# Designing a minibinder against ArsC

A proline, its rigid ring flanked by a histidine and a methionine, marks a surface site on the target, arsenate reductase ArsC from Hyphomicrobiales.

Target sequence: MAGRTSSTRTKPGQQVPRIFNVLFLCRANSARSIMAESILRKMAPMRFAAFSAGNLPASAVHPMTLATLQKMDCPIENLRPKSWDEFKGLNRVAMDFVFTVCDTLTGEQCPSWPGQPFTAHWAIDDPTLVEGSELQRLAAFRRAADAIANRLSVFTALPIESIDRMSLQTQLRAIGNNPS

Starting binder, 76 residues: MSREEEEFYEILFEIFRNNPDYDRELRYELLYIMGREFGGPPPPDFSSMSDEEFERYAEKAYRELYRKFRERYRRR

The two are predicted to dock like this:
């Protein structure tokens, strides 16, 4: 019998090493939410599965998003704008966390998500609105990526399996109030 | 002309070269940014091109833009 590795096997009485599903939302899903998806994938791939979507997805990921992520050694494979409709149905992957990362998308505009995920609004300035030279625009994309990485560093340090739900929700909201 | 600017464009050329399976819209946007800087944008309305026509245009545009990039940032 071929021995399958049991990296997913858990011992009785040990914390189950499970993957939490995290959805990042922005209107176009071409910059900020794509950055968040990629950065979380790099930062904590053994604890989180990262996704992103928008309510009015662009036709393509912004090239400066890709350049910024590549310079940060973040993954750029399989990044695409997609409709949040891909995540709404009851027969879809249930999200544990849903974060809006743009200033134009509020919780009232979001649909109900299956699984009753934790939600928070982590507004990040829109780097696509910065005018100037290509370097000035690129710097805006790097600033947005750094702000996202800072929030994700705090998020990934939270004791999410051992903290009560109300305390976790409070800490998730507090992350959005700490701009970098 | 800064080293950061050179690195930015080198990354865009690498992304284009290494990802031929990207959809046409993304590949067009990469060529557009590089073309605006080094020799002008691709022709308008790529939506009317067949996939073969687009690939021939994209290969030709990439080679010309990369050559101009290398000329601007020649080594010392």
């Amino acid at each position: 019998m071929a021995g399958r590795t049991s990296s997913t096997r858990t011992k009785p009485g040990q914390q189950v090493p499970r993957i939490f599903n995290v959805l990042f939302l922005c209107r176009a899903n071409s910059a900020r939410s794509i950055m968040a998806e990629s950065i979380l994938r790099k930062m904590a791939p053994m604890r989180f599965a990262a996704f992103s979507a928008g309510n009015l997805p662009a036709s393509a990921v912004h090239p400066m998003t890709l350049a910024t992520l590549q310079k940060m050694d973040c993954p750029i494979e399989n990044l695409r704008p997609k409709s949040w409709d891909e995540f709404k149905g009851l027969n879809r992957v249930a999200m544990d966390f849903v974060f809006t990362v743009c200033d134009t998308l509020t919780g009232e505009q979001c649909p109900s998500w299956p699984g009753q995920p934790f939600t928070a609004h982590w507004a990040i300035d829109d780097p696509t609105l910065v005018e100037g030279s290509e370097l000035q625009r690129l710097a805006a994309f790097r600033r947005a990526a750094d702000a996202i990485a800072n929030r994700l560093s705090v998020f990934t340090a939270l004791p999410i399996e051992s903290i009560d739900r109300m305390s976790l929700q409070t800490q998730l909201r507090a992350i959005g109030n700490n701009p970098s | 002309m800064s080293r950061e600017e050179e690195e930015f464009y080198e990354i865009l050329f690498e992304i284009f070269r290494n990802n031929p399976d990207y959809d046409r819209e993304l590949r067009y946007e990469l060529l557009y940014i590089m073309g605006r800087e080094f020799g002008g944008p691709p022709p308008p309305d790529f939506s009317s091109m067949s996939d073969e026509e687009f690939e021939r245009y994209a290969e030709k545009a990439y080679r010309e833009l990369y050559r101009k990039f290398r000329e601007r940032y020649r080594r010392r």

That proline is target P63. All structures and binding outcomes here are computational estimates, and none has been measured. Each trial makes one or more swaps in the parent sequence, meaning the best binder so far.

1. Q: Binder D51 lies in helix 3, and the starting design has no reliable placement on the target. What does D51E do? A: It is predicted to leave the stability of the complex about unchanged, so the parent sequence stays. The swap keeps the charge and adds one methylene, and placement remains uncertain.

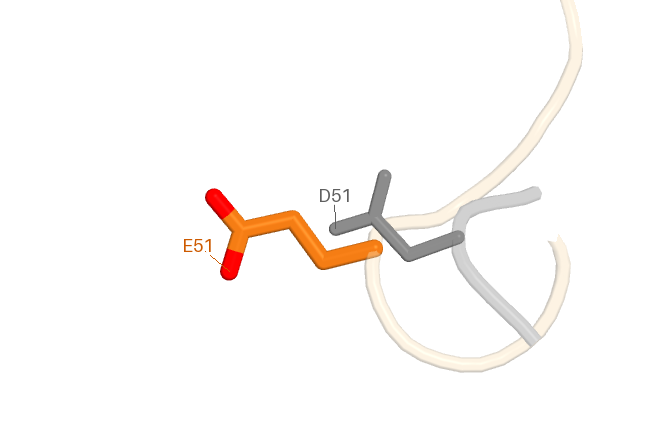
D51E, with the old side chain gray and the new one orange; target residues, blue in other close-ups, are too distant to draw. Each close-up shows one of several predicted models, with close polar atoms joined by dashes; the discussion ignores those that don't recur across predictions.

2. Q: I11R puts a long, charged side chain in binder helix 1, where the isoleucine has no assignable contacts. How does it fare? A: The swap is predicted to destabilize the complex and is dropped. Losing a hydrophobic side chain may be the cost, but neither design docks clearly enough to tell.

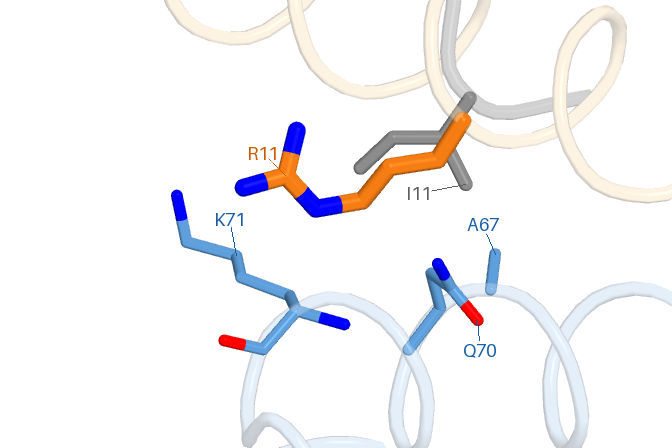
I11R with target A67, Q70 and K71.

3. Q: E7P/I11V changes two helix 1 residues whose target partners are uncertain. What follows? A: Destabilization is predicted, and the parent sequence stands. Placement is still unresolved. Proline and valine both tend to weaken helices, so either could contribute.

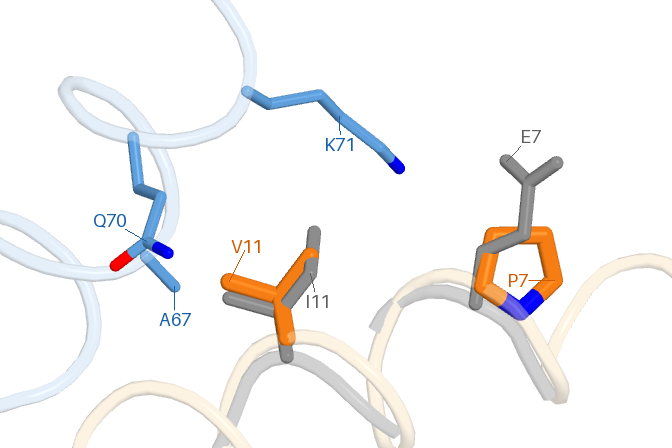
E7P/I11V with target A67, Q70 and K71.

4. Q: Binder E4, also in helix 1, has no dependable contacts. What happens when E4M removes its charge? A: Methionine is predicted to destabilize the complex and is not kept. With no settled binding position, contacts cannot explain why.

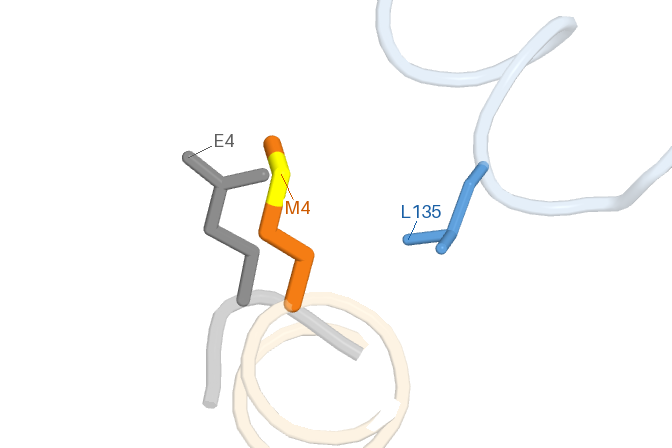
E4M with target L135.

5. Q: E4D/Y22L shortens that glutamate and replaces a loop tyrosine, neither with known partners. What is the effect? A: The pair is predicted to destabilize the complex and is discarded. Docking stays ambiguous, and the two swaps cannot be judged separately.

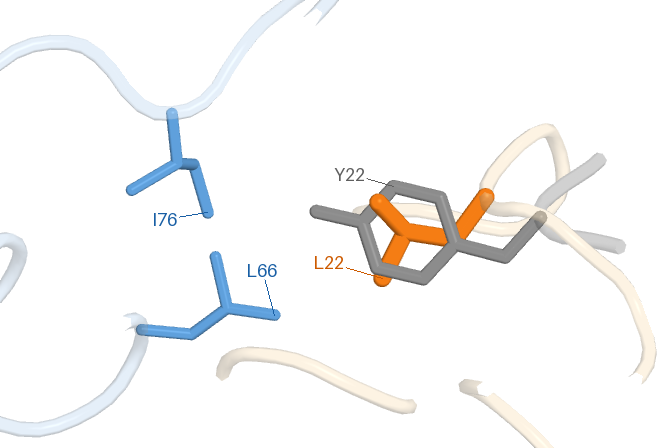
Y22L with target L66 and I76.

6. Q: Binder I33, in helix 2, likewise has no assignable contacts. What does I33F do? A: It is predicted to stabilize the complex greatly and enters the parent sequence. The binder now takes a well-defined position, with F33 against target P63 and M64. A broad aromatic face probably suits the proline ring and the neighboring methionine better than isoleucine does.

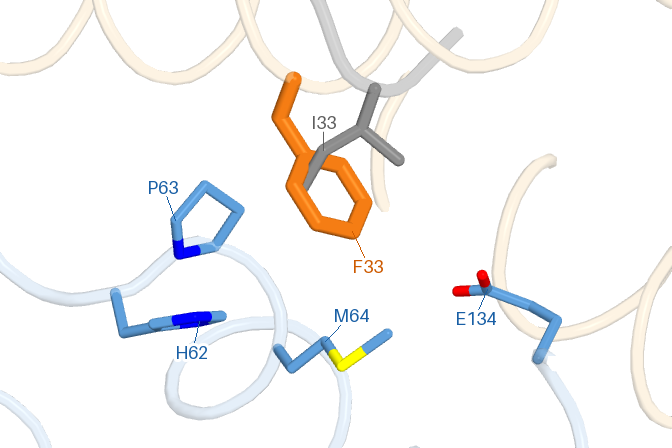
I33F with target H62, P63, M64 and E134.

7. Q: In binder helix 1, E5 rests against target E134 and L135, and L12 against target P63 and A67. How does E5R/L12A fare? A: Strong destabilization is predicted, so neither swap is kept. The binder loses its defined placement. Alanine may leave a hollow beside the proline, although the charge reversal could also matter.

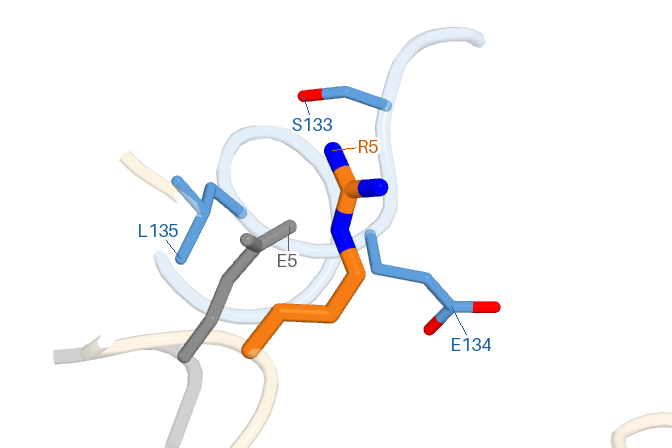
E5R with target S133, E134 and L135.

8. Q: Y9, in binder helix 1, lies against target E134 and hydrogen-bonds to it. E37, in binder helix 2, sits near that same acid and forms a salt bridge with target R137. What comes of Y9K/E37L? A: These swaps are predicted to destabilize the complex greatly and are dropped. K9 forms a salt bridge with target E134, and L37 touches that residue too. However, the bridge to R137 disappears, as do the contacts of binder E5 with target E134 and binder E29 with target P63. The new charge pair apparently cannot offset the combined losses.

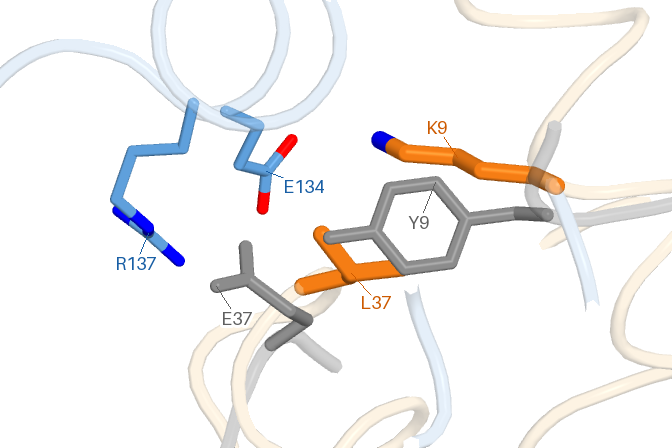
Y9K/E37L with target E134 and R137.

9. Q: Binder L12 meets target P63 and A67 from within helix 1. What does L12P do? A: The prediction is a greatly destabilized complex, and leucine stays. No reliable docking remains. Like alanine, proline lacks leucine's reach, and its missing backbone NH probably disturbs the helix as well.

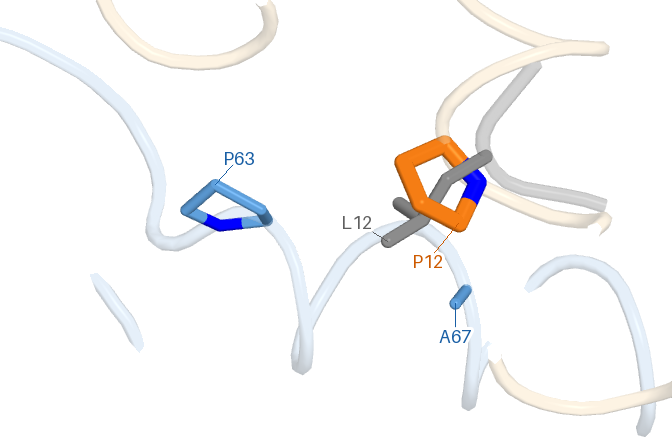
L12P laid onto the pose of the parent sequence, with target P63 and A67.

10. Q: I15, in binder helix 1, nestles against target L66 and I76. What happens when I15L moves its branch point? A: The swap is predicted to destabilize the complex and is set aside. L15 keeps target L66 but loses I76, and binder E5 loses target E134. Because the two side chains are isomers, shape is the likely issue.

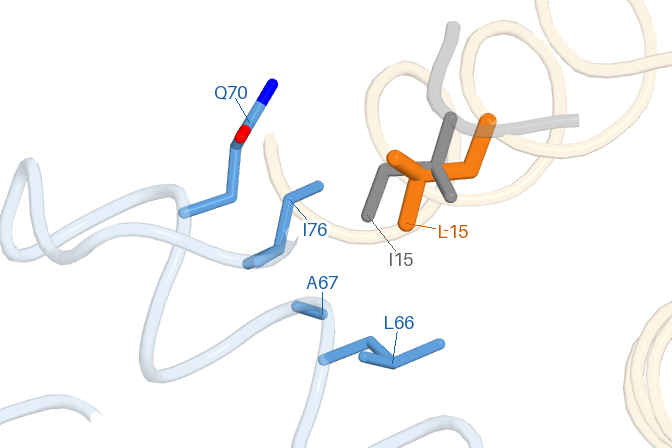
I15L with target L66, A67, Q70 and I76.

11. Q: L26, in binder helix 2, contacts target A60 and L66. How does L26T fare? A: Threonine is predicted to stabilize the complex and is carried forward. T26 only grazes target A60, V61 and L66, but binder F8, Y22 and E25 gain contacts with target M64, L66 and S59, respectively. Meanwhile, F8 leaves target K71, and target E134 loses its contact with binder E5 and its hydrogen bond with binder Y9. The smaller side chain may let its neighbors settle more favorably around the proline.

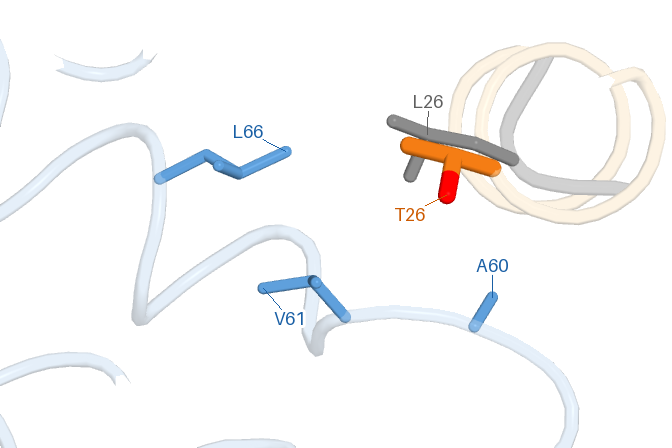
L26T with target A60, V61 and L66.

12. Q: Binder E4 leans on target L135, while binder L30, in helix 2, covers target P63 and L66. What does E4D/L30M do? A: Together the swaps are predicted to destabilize the complex, so the parent sequence stands. Both new side chains merely brush those partners, and binder E37 comes close to the like charge of target E134. Looser packing or repulsion could be responsible, and neither swap is tested alone.

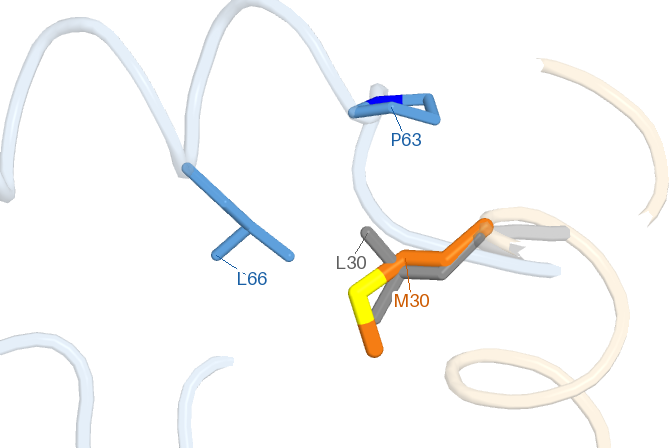
L30M with target P63 and L66.

13. Q: L30V changes only that leucine over target P63 and L66. What is the result? A: A large destabilization is predicted, and L30 is retained. The binder no longer has a clear position. Valine is shorter and less suited to helices, so it probably cannot fill the space as leucine does.

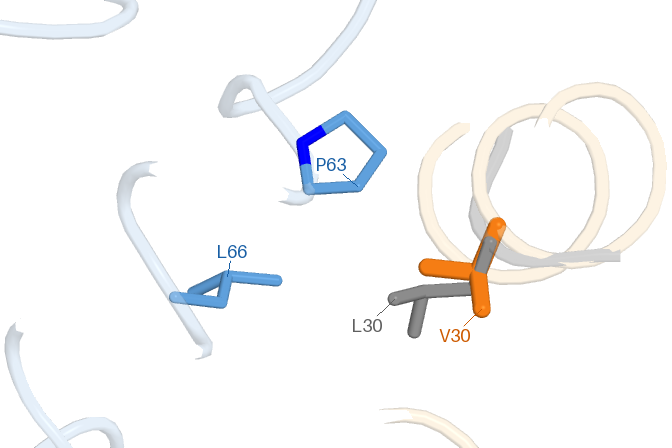
L30V with target P63 and L66.

14. Q: E25, in binder helix 2, touches S59 in a target loop. What does E25D change? A: Predicted stability is about the same, and the parent sequence keeps E25. D25 makes only glancing contact with target S59 and A60, suggesting that close packing here contributes little.

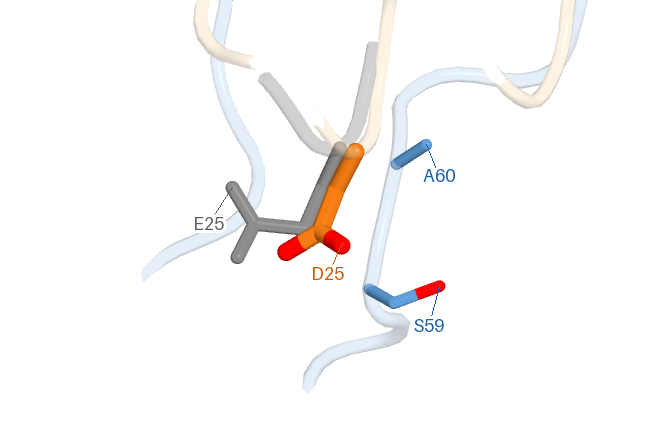
E25D with target S59 and A60.

15. Q: F8, in binder helix 1, sits against target M64, A67 and L138, while binder loop residue D21 has no lasting target contact. What comes of F8L/D21Q? A: The pair is predicted to stabilize the complex, and both swaps are kept. L8 contacts target E134 and L138, and Q21 hydrogen-bonds to the backbone of target E77. Binder Y9 regains its hydrogen bond and packing with target E134, binder L12 gains contact with target A67, and binder Y22 loses target L66. A longer, neutral amide may approach the acidic E77 more easily, and leucine may let helix 1 reseat, but the credit cannot be divided.

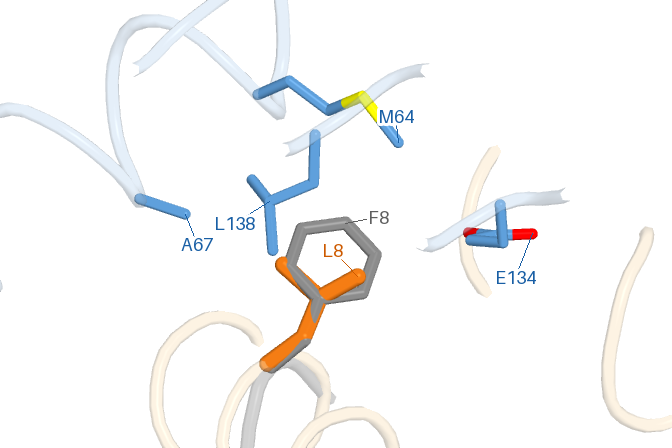
F8L with target M64, A67, E134 and L138.

The best design overall carries F8L/D21Q/L26T/I33F. It has a confidently modelled interface and is predicted to form a far more stable complex than the starting binder.

Final sequence: MSREEEELYEILFEIFRNNPQYDRETRYELLYFMGREFGGPPPPDFSSMSDEEFERYAEKAYRELYRKFRERYRRR

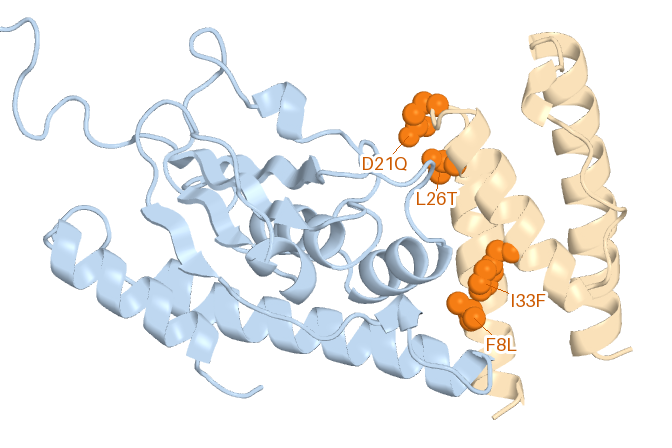
The whole final complex, with the target pale blue, the binder pale orange and the side chains of F8L/D21Q/L26T/I33F as orange spheres.

The predictions favor closely fitted hydrophobic side chains around target P63. On the binder, that means an aromatic ring at 33, leucines at 12 and 30, and isoleucine at 15 to reach target L66 and I76. Binder I11 extends this surface toward target A67, Q70 and K71, while position 26 does better with the smaller threonine than with leucine.

Around that core, the favored design places L8 against target E134 and L138, E4 against target L135, and E7 in a salt bridge with target K71. Binder Y9 hydrogen-bonds to target E134, and binder Q21 and Y22 to the backbone of target E77 and I76. L8 and Q21 are supported only as a pair.

The predictions argue against proline within helix 1, shorter side chains at 12 or 30, leucine at 15, arginine at 11, methionine at 4, and giving up Y9 and E37 together for a new salt bridge.